# Fitting a minibinder to an SMI1/KNR4 family protein

A phenylalanine stood in the middle of this binding site, on a strand of the target, with the first and third helices of a 66-residue minibinder resting against it. The target was an SMI1/KNR4 family protein from Myxococcota, possibly just one domain of it.

Target sequence: MSGMRPELQAELERLERLLRRHGAPFTRRTGASDLDIARAERRTGIRMDEDLRALYRFSNGSEYEEAWFAVHTDQLEPFRLCPLDEVCTLHGWQRTHVDAARNNGGVAWDPRARRYDQHTRWLPFADFGNGNALLLFDADPAPGGHYGQVLSYQHEPDAIRYAATGLVELLRQSNALFEAHAAELLG

Starting binder: MRRRTRRRLFLVFAKLRREAKEKIKEDGSVSFDEVVEILREVGDASFSERFVENQREFLNYFIKNL

The predicted pose of the binder on its target:
């Protein structure tokens, strides 16, 4: 089934409406084919969940100037959706790595995520600042986490945070942030 | 001194990335100083000077990922 779950569709429609209300563009790009998605899954070794696959069928990335996600880390961060070729490139730079001396940039480790600095089972699908921040689809959650949960990565200091239980919850939280902080995020 | 909004930074970095990639296509590489010059064009001189002073590692990482 290539269909989109109603909950995901609702949050994408909400995103479009709120962006339009604030005079911001929402440009749907050509969606990825099932073959493109399967190729990216093979290159990365990560099987997407149905929501992430549906998102890429809907649009293979966002325009560079168009943030589709907002996440509140230590600051309010906008993220663009990366097209699959950039996802594969970003993933190809990752190694599974643990620095025992690293304190996660002063951020408490969330027990739902593996305590890695980098992980080949984290799929970077959104970014800010050409990789200085990433949103990660987690294909290897720790016990108590969920396959397809979303983590965020921040470069300098390197920090991994828990963002959402999945793509729908990410969009729901993000849409609330866009609405509450439209002047900062969309102005 | 106020920091620029995340949206302005987001838009500036989209233009910076585009122009830096064009420089790589033309010249085979792009230097830190060249990226700073592009940043001066797409942002402004005050922005670029303050950013380099305070956020050098961000730009180094940005360039590494081009």
């Amino acid at each position: 089934m290539s269909g989109m779950r109603p909950e995901l569709q609702a949050e994408l429609e909400r995103l479009e409406r709120l962006l339009r209300r604030h005079g911001a563009p929402f440009t749907r790009r050509t969606g990825a084919s099932d073959l493109d998605i399967a190729r990216a899954e093979r290159r990365t070794g990560i099987r997407m969940d149905e929501d992430l696959r549906a998102l890429y069928r809907f649009s293979n990335g966002s325009e560079y100037e168009e943030a589709w996600f907002a996440v509140h880390t230590d600051q309010l961060e906008p993220f663009r959706l990366c097209p699959l070729d950039e996802v594969c490139t970003l993933h190809g730079w990752q190694r599974t790595h643990v620095d025992a001396a690293r304190n996660n940039g002063g951020v408490a480790w969330d027990p739902r995520a593996r305590r890695y600095d980098q992980h080949t089972r984290w799929l970077p699908f959104a970014d800010f600042g050409n990789g200085n921040a990433l949103l990660l689809f987690d294909a290897d959650p720790a016990p108590g986490g969920h396959y397809g949960q979303v983590l965020s990565y921040q470069h300098e200091p390197d920090a991994i945070r828990y963002a959402a239980t999945g793509l729908v919850e990410l969009l729901r939280q993000s849409n609330a942030l866009f609405e509450a902080h439209a002047a900062e995020l969309l102005g | 001194m106020r920091r620029r909004t995340r949206r302005r930074l987001f838009l500036v970095f989209a233009k910076l990335r585009r122009e830096a990639k064009e420089k790589i296509k033309e010249d085979g590489s792009v230097s830190f100083d060249e990226v700073v010059e592009i940043l001066r064009e797409v942002g402004d001189a005050s922005f670029s000077e303050r950013f380099v002073e305070n956020q050098r590692e961000f730009l180094n990482y940005f360039i590494k990922n081009l």

Every structure and binding outcome here was computed, and none was measured. In each round, a script mutated the current lead, beginning with the starting binder, and the result was compared with that lead.

## Around the target's Phe128

Round one put tyrosine in place of the binder's Arg17, which was predicted to weaken binding greatly. From helix 1, the arginine had formed a salt bridge with the target's Glu86 and hydrogen bonds with its Tyr64 and Asn130. Tyrosine still lay against those last two residues but made none of the polar links. Their loss probably outweighed any relief from removing a positive charge near the target's Arg80.

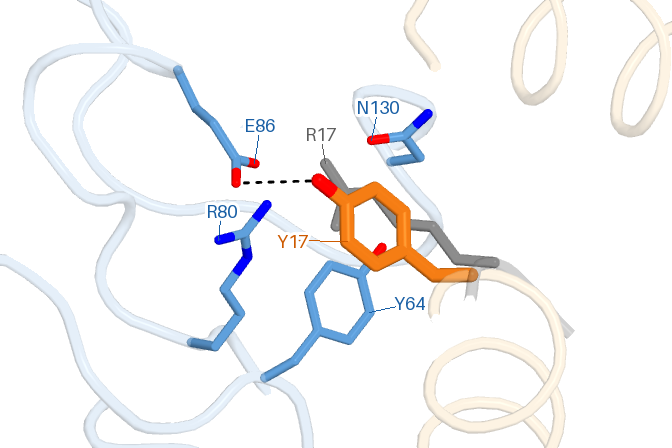
Tyrosine (orange) in place of the binder's Arg17 (gray), with the target's Tyr64, Arg80, Glu86 and Asn130 in blue. Here and below, any dashes link polar atoms that lie close in one sampled model; the text counts only contacts that most of the models share.

Round two, with histidine in place of Phe58 on helix 3, left predicted binding about the same. Phenylalanine had rested on the target's Phe128, Gly129 and Asn132. Histidine kept Asn132 but turned toward His155 and Glu156, hydrogen bonding to their backbone. One set of contacts apparently paid for the other, and the lead stayed.

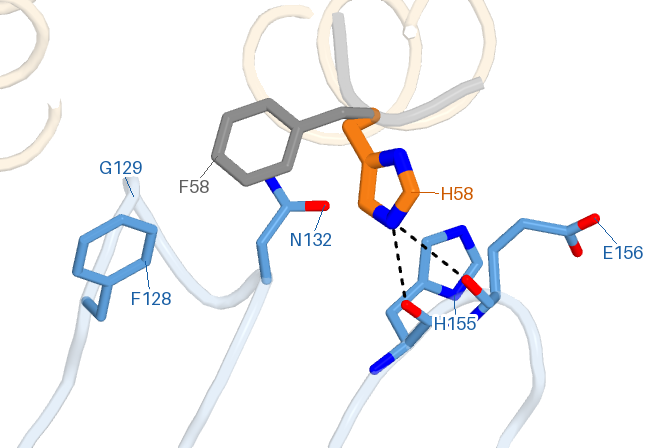
Histidine in place of the binder's Phe58, beside the target's Phe128, Asn132, His155 and Glu156.

In round three, arginine in place of Phe13 on helix 1 was computed to be strongly unfavorable. The original ring had leaned on the target's Phe128. With arginine, the binder could not be placed reliably, so there were no new contacts to inspect. A long, charged side chain may simply have been a poor partner for that aromatic surface.

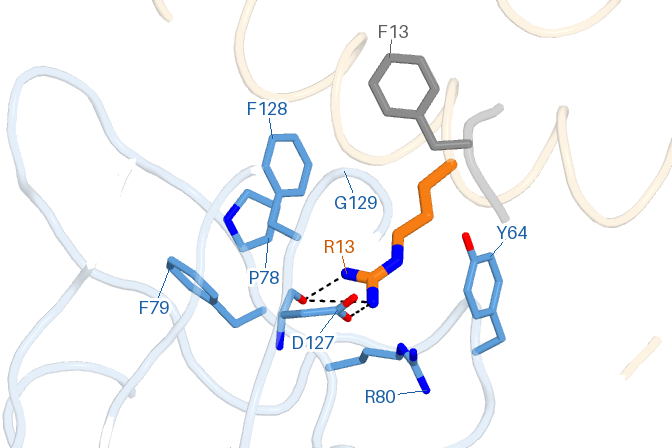
Arginine in place of the binder's Phe13, with the target's Tyr64, Arg80, Phe128 and Gly129.

## The target's acidic edges

Round four brought lysine in place of Phe51 on helix 3, and this was predicted to strengthen binding. The phenylalanine had found no consistent partner, whereas lysine lay against the target's Glu156, plausibly helped by their opposite charges. The whole binder also shifted, and its Arg6 gained hydrogen bonds to the backbone of the target's Leu76 and Glu184. The benefit may therefore have come partly from the new seating. This design became the current lead.

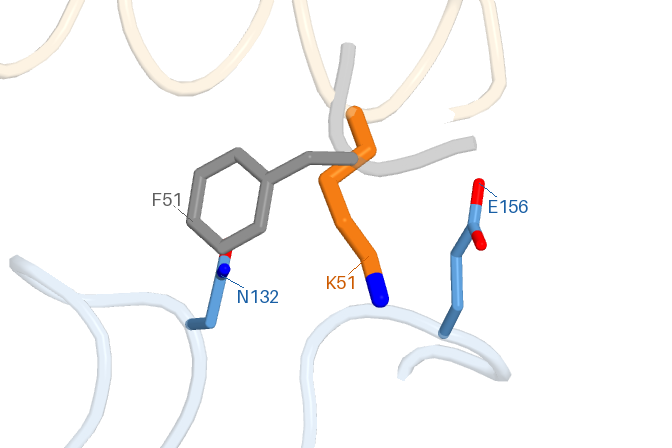
Lysine in place of the binder's Phe51, near the target's Asn132 and Glu156, with the old binder laid onto the new pose.

Round five combined valine in place of Arg6, on helix 1, with phenylalanine in place of Lys51, a pair predicted to weaken binding. Valine still touched the target's Pro78 and Leu185, but arginine's hydrogen bonds to Gln75 and Leu76 disappeared, as did its salt bridge with Glu184. Position 51 lost Glu156, and the binder moved again. Since this also undid the previous gain, valine could not be blamed alone. Both mutations were dropped.

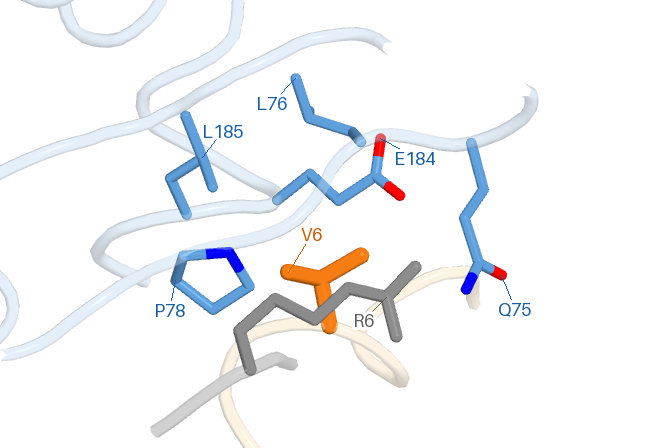
Valine in place of the binder's Arg6, among the target's Gln75, Leu76, Pro78, Glu184 and Leu185.

## Helix 3 and the target's Trp93

Arginine in place of Val36 and tyrosine in place of Asn54, tried together in round six, were computed to be favorable. Position 36, on helix 2, made no steady contact with either side chain. On helix 3, asparagine had hydrogen bonded to the target's Asn132 and touched His155. Tyrosine spread across Trp93, Gly131, Asn132 and His155 and hydrogen bonded to the Gly131 backbone. That broad aromatic contact seemed the likelier explanation, but neither mutation was tested alone. Both were carried forward.

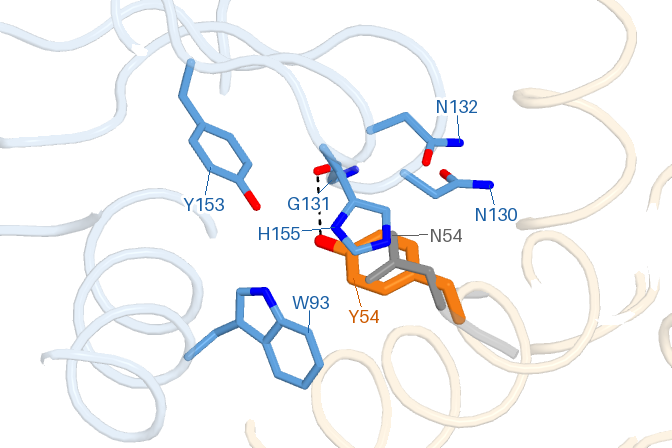
Tyrosine in place of the binder's Asn54, with the target's Trp93, Gly131, Asn132 and His155.

Round seven put valine in place of Phe62, near the end of helix 3, and was predicted to strengthen binding. In the current lead, the ring had lain on the target's Glu86, Thr89 and Leu90. Valine kept only Glu86 and Thr89, but the binder's Tyr61 now reached the target's His97, and its Leu66 reached Asp85. The smaller side chain perhaps let the helix settle more comfortably. This became the current lead.

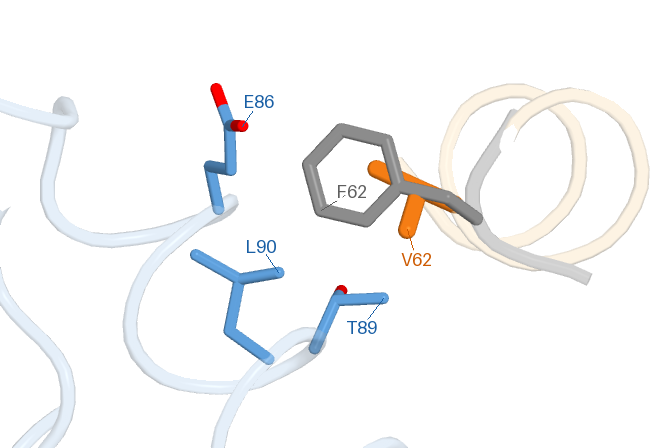
Valine in place of the binder's Phe62, facing the target's Glu86, Thr89 and Leu90.

## Polar and aromatic contacts on both helices

Round eight paired glutamine in place of Arg6 with isoleucine in place of Gln55, and the computed effect was neutral. Glutamine gave up the target's Gln75 and the salt bridge with Glu77, while holding on to Leu76, Pro78 and Glu184. On helix 3, isoleucine exchanged hydrogen bonds with the target's Gly129 and Asn130 for contact with Asn132. New salt bridges, from the binder's Arg18 to the target's Glu63 and from Lys51 to Glu156, may have compensated. The lead was retained.

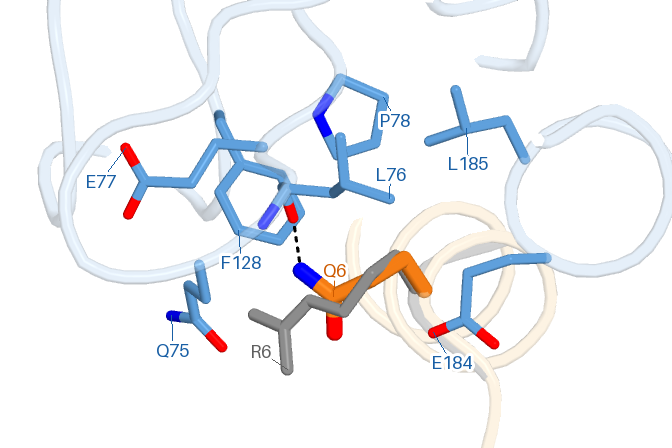
Glutamine in place of the binder's Arg6, near the target's Gln75, Leu76, Glu77, Pro78 and Glu184.

Predicted binding hardly moved in round nine, with histidine in place of Phe13 and phenylalanine in place of Tyr61. Histidine lost the target's Phe128 but stayed on Gly129 and added a hydrogen bond to Asn132. Phenylalanine lost His97 while remaining on the target's Thr89 and Trp93. Both positions still carried rings, which may explain the tolerance. Neither mutation was kept.

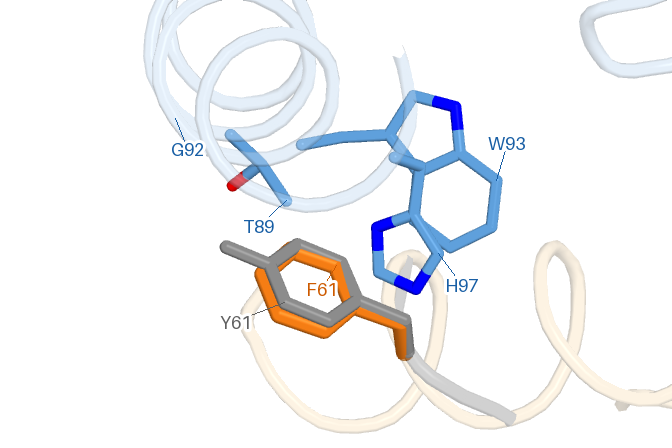
Phenylalanine in place of the binder's Tyr61, alongside the target's Thr89, Trp93 and His97.

Round ten tested glutamine in place of Arg6 by itself, with no appreciable change in predicted binding. The links to the target's Gln75 and Glu77 went, but the hydrogen bonds to Leu76 and Glu184 survived, as did the contact with Pro78. This suggested that the positive charge was dispensable here. Arginine stayed in the lead.

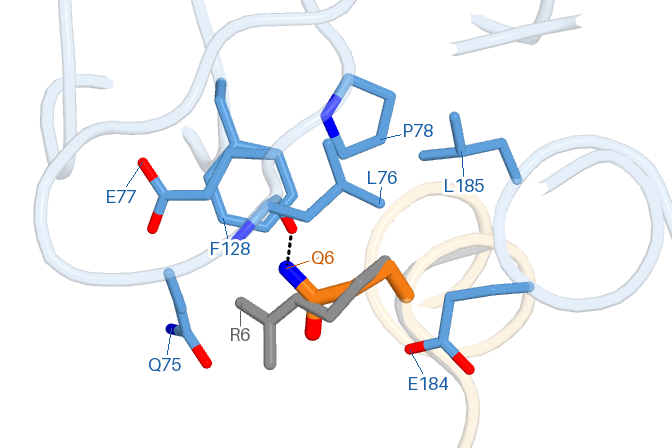
Glutamine in place of the binder's Arg6, with the target's Leu76, Glu77, Pro78 and Glu184.

## The binder's N-terminal loop

Lysine in place of Arg3, in round eleven, was computed to be neutral and was not adopted. Arginine had formed a salt bridge with the target's Glu184, while lysine found no lasting partner. A bridge from a loop so near the chain's end was probably worth little.

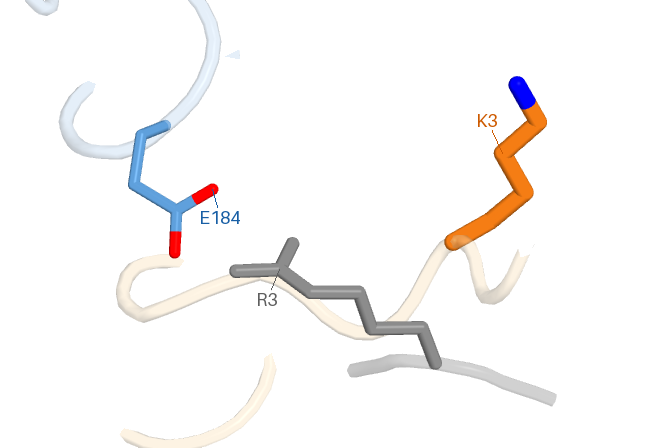
Lysine in place of the binder's Arg3, with the target's Glu184.

Next door, round twelve put leucine in place of Arg4 and left predicted binding essentially unchanged. Neither side chain held a steady contact with the target, which fitted the indifference to losing a charge. The lead stood.

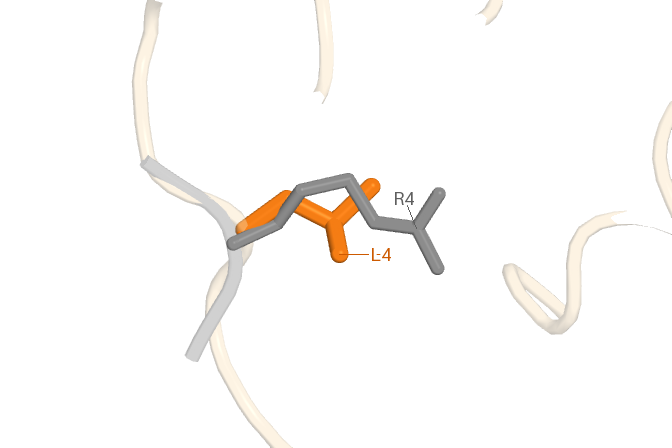
Leucine in place of the binder's Arg4, with no target residue close enough to be drawn.

## Along the target's Gly129 and Asn130, and toward Glu156

In round thirteen, histidine in place of Phe13 and lysine in place of Glu22 made little computed difference. Histidine again left the target's Phe128, lying on Gly129 and Asn130 and hydrogen bonding to Asn132, apparently an even exchange. Position 22, farther along helix 1, made no consistent contact with either charge. The pair was set aside.

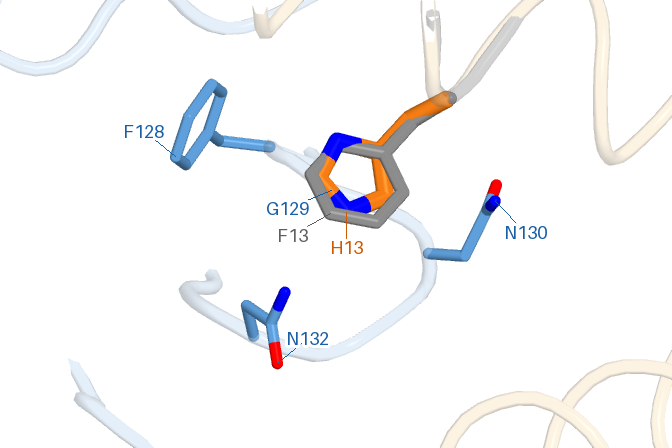
Histidine in place of the binder's Phe13, by the target's Phe128, Gly129, Asn130 and Asn132.

Round fourteen introduced glutamine in place of Phe13 and lysine in place of Ala14, which together were predicted to weaken binding. Glutamine lost the target's Phe128 and touched Tyr64 and Gly129. Lysine kept alanine's contact with Tyr64 and even added a salt bridge with the target's Glu65. Histidine had also left Phe128 without penalty, so that loss alone was an unconvincing explanation. The missing ring or the extra bulk at position 14 could have been responsible, and both mutations were discarded.

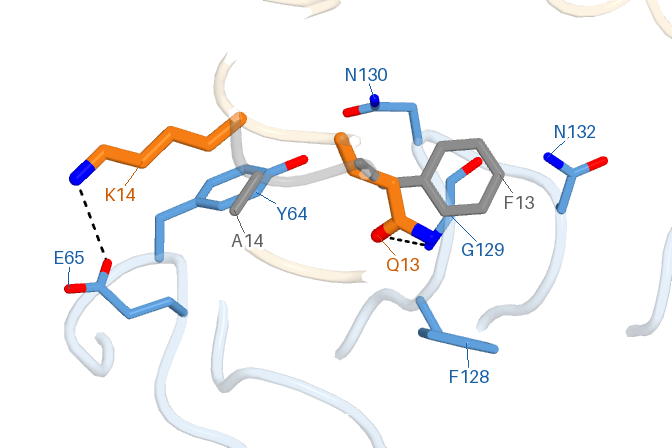
Glutamine in place of the binder's Phe13 and lysine in place of its Ala14, with the target's Tyr64, Glu65, Phe128 and Gly129.

Glutamine in place of Arg6 joined histidine in place of Phe13 in round fifteen, and predicted binding stayed level. Glutamine once more released the target's Gln75 and Glu77 but kept Leu76, Pro78 and Glu184. Histidine traded Phe128 for closer contact with Asn130, this time without the bond to Asn132. The remaining contacts seemed sufficient, and the lead was unchanged.

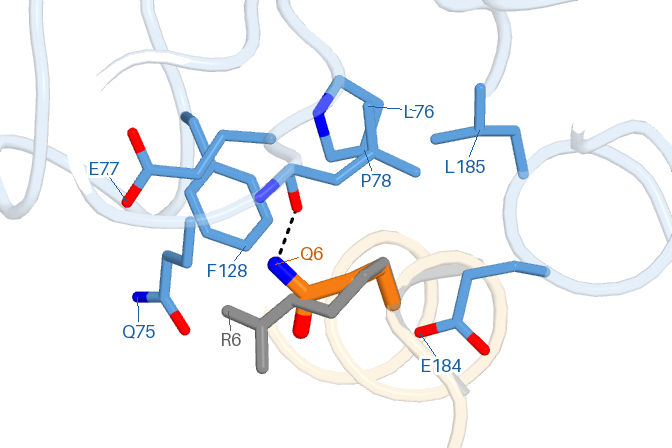
Glutamine in place of the binder's Arg6, shown with the target's Gln75, Leu76, Glu77, Pro78 and Glu184.

Round sixteen, with serine in place of Arg50 on helix 3, was computed to be neutral. Arginine's packing and salt bridge with the target's Glu156 gave way to a hydrogen bond with the same residue, which apparently served about as well. Serine was not adopted.

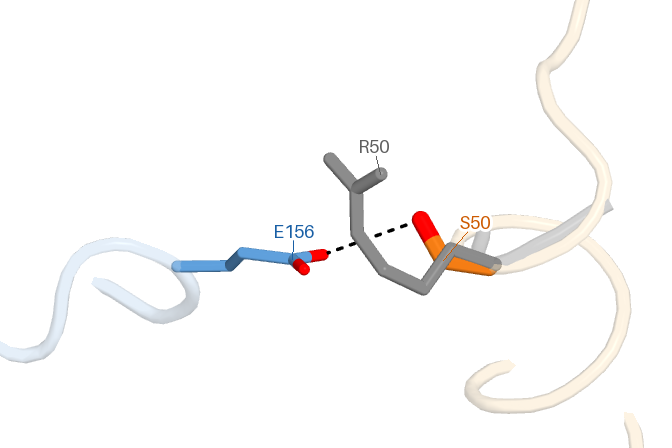
Serine in place of the binder's Arg50, next to the target's Glu156.

## The whole interface

The best design was the one from round seven, carrying Arg36, Lys51, Tyr54 and Val62. It was predicted to bind far more strongly than the starting binder, with a confidently modelled interface.

Final binder: MRRRTRRRLFLVFAKLRREAKEKIKEDGSVSFDEVREILREVGDASFSERKVEYQREFLNYVIKNL

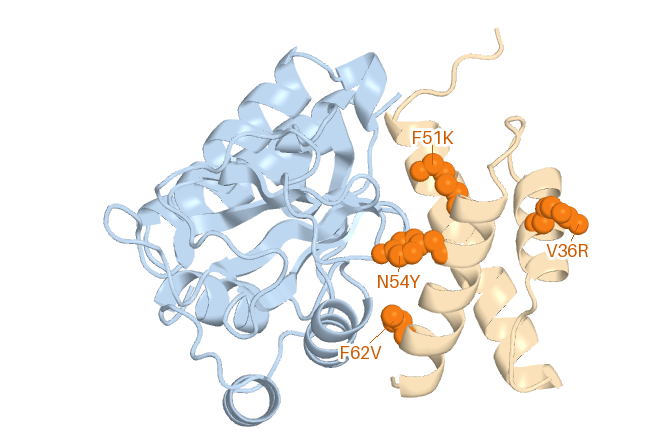
The whole final complex, with the target in pale blue, the binder in pale orange and the side chains that differ from the start as orange spheres.

So what did this target want? On helix 1, the predictions favored arginine at position 17, reaching the target's Glu86 and Tyr64, and a ring at position 13, phenylalanine or histidine, beside Gly129. Position 6 accepted arginine or glutamine, both able to hydrogen bond to the target's Leu76 backbone. The binder's Phe10 lay against the target's Pro78, Phe79, Arg80 and Phe128, though it was never varied.

On helix 3, the predictions favored compact valine at position 62 and lysine over phenylalanine at 51, although that lysine had no steady contact in the final model. Aromatic side chains at 54, 58 and 61 covered the target's Trp93, with the gain from Tyr54 seen only alongside Arg36. The charges at positions 3, 4 and 50 appeared individually optional.

The predictions argued most clearly against tyrosine at position 17 and arginine at 13. They also disfavored two pairs whose members were never fully disentangled: valine at 6 with phenylalanine at 51, and glutamine at 13 with lysine at 14.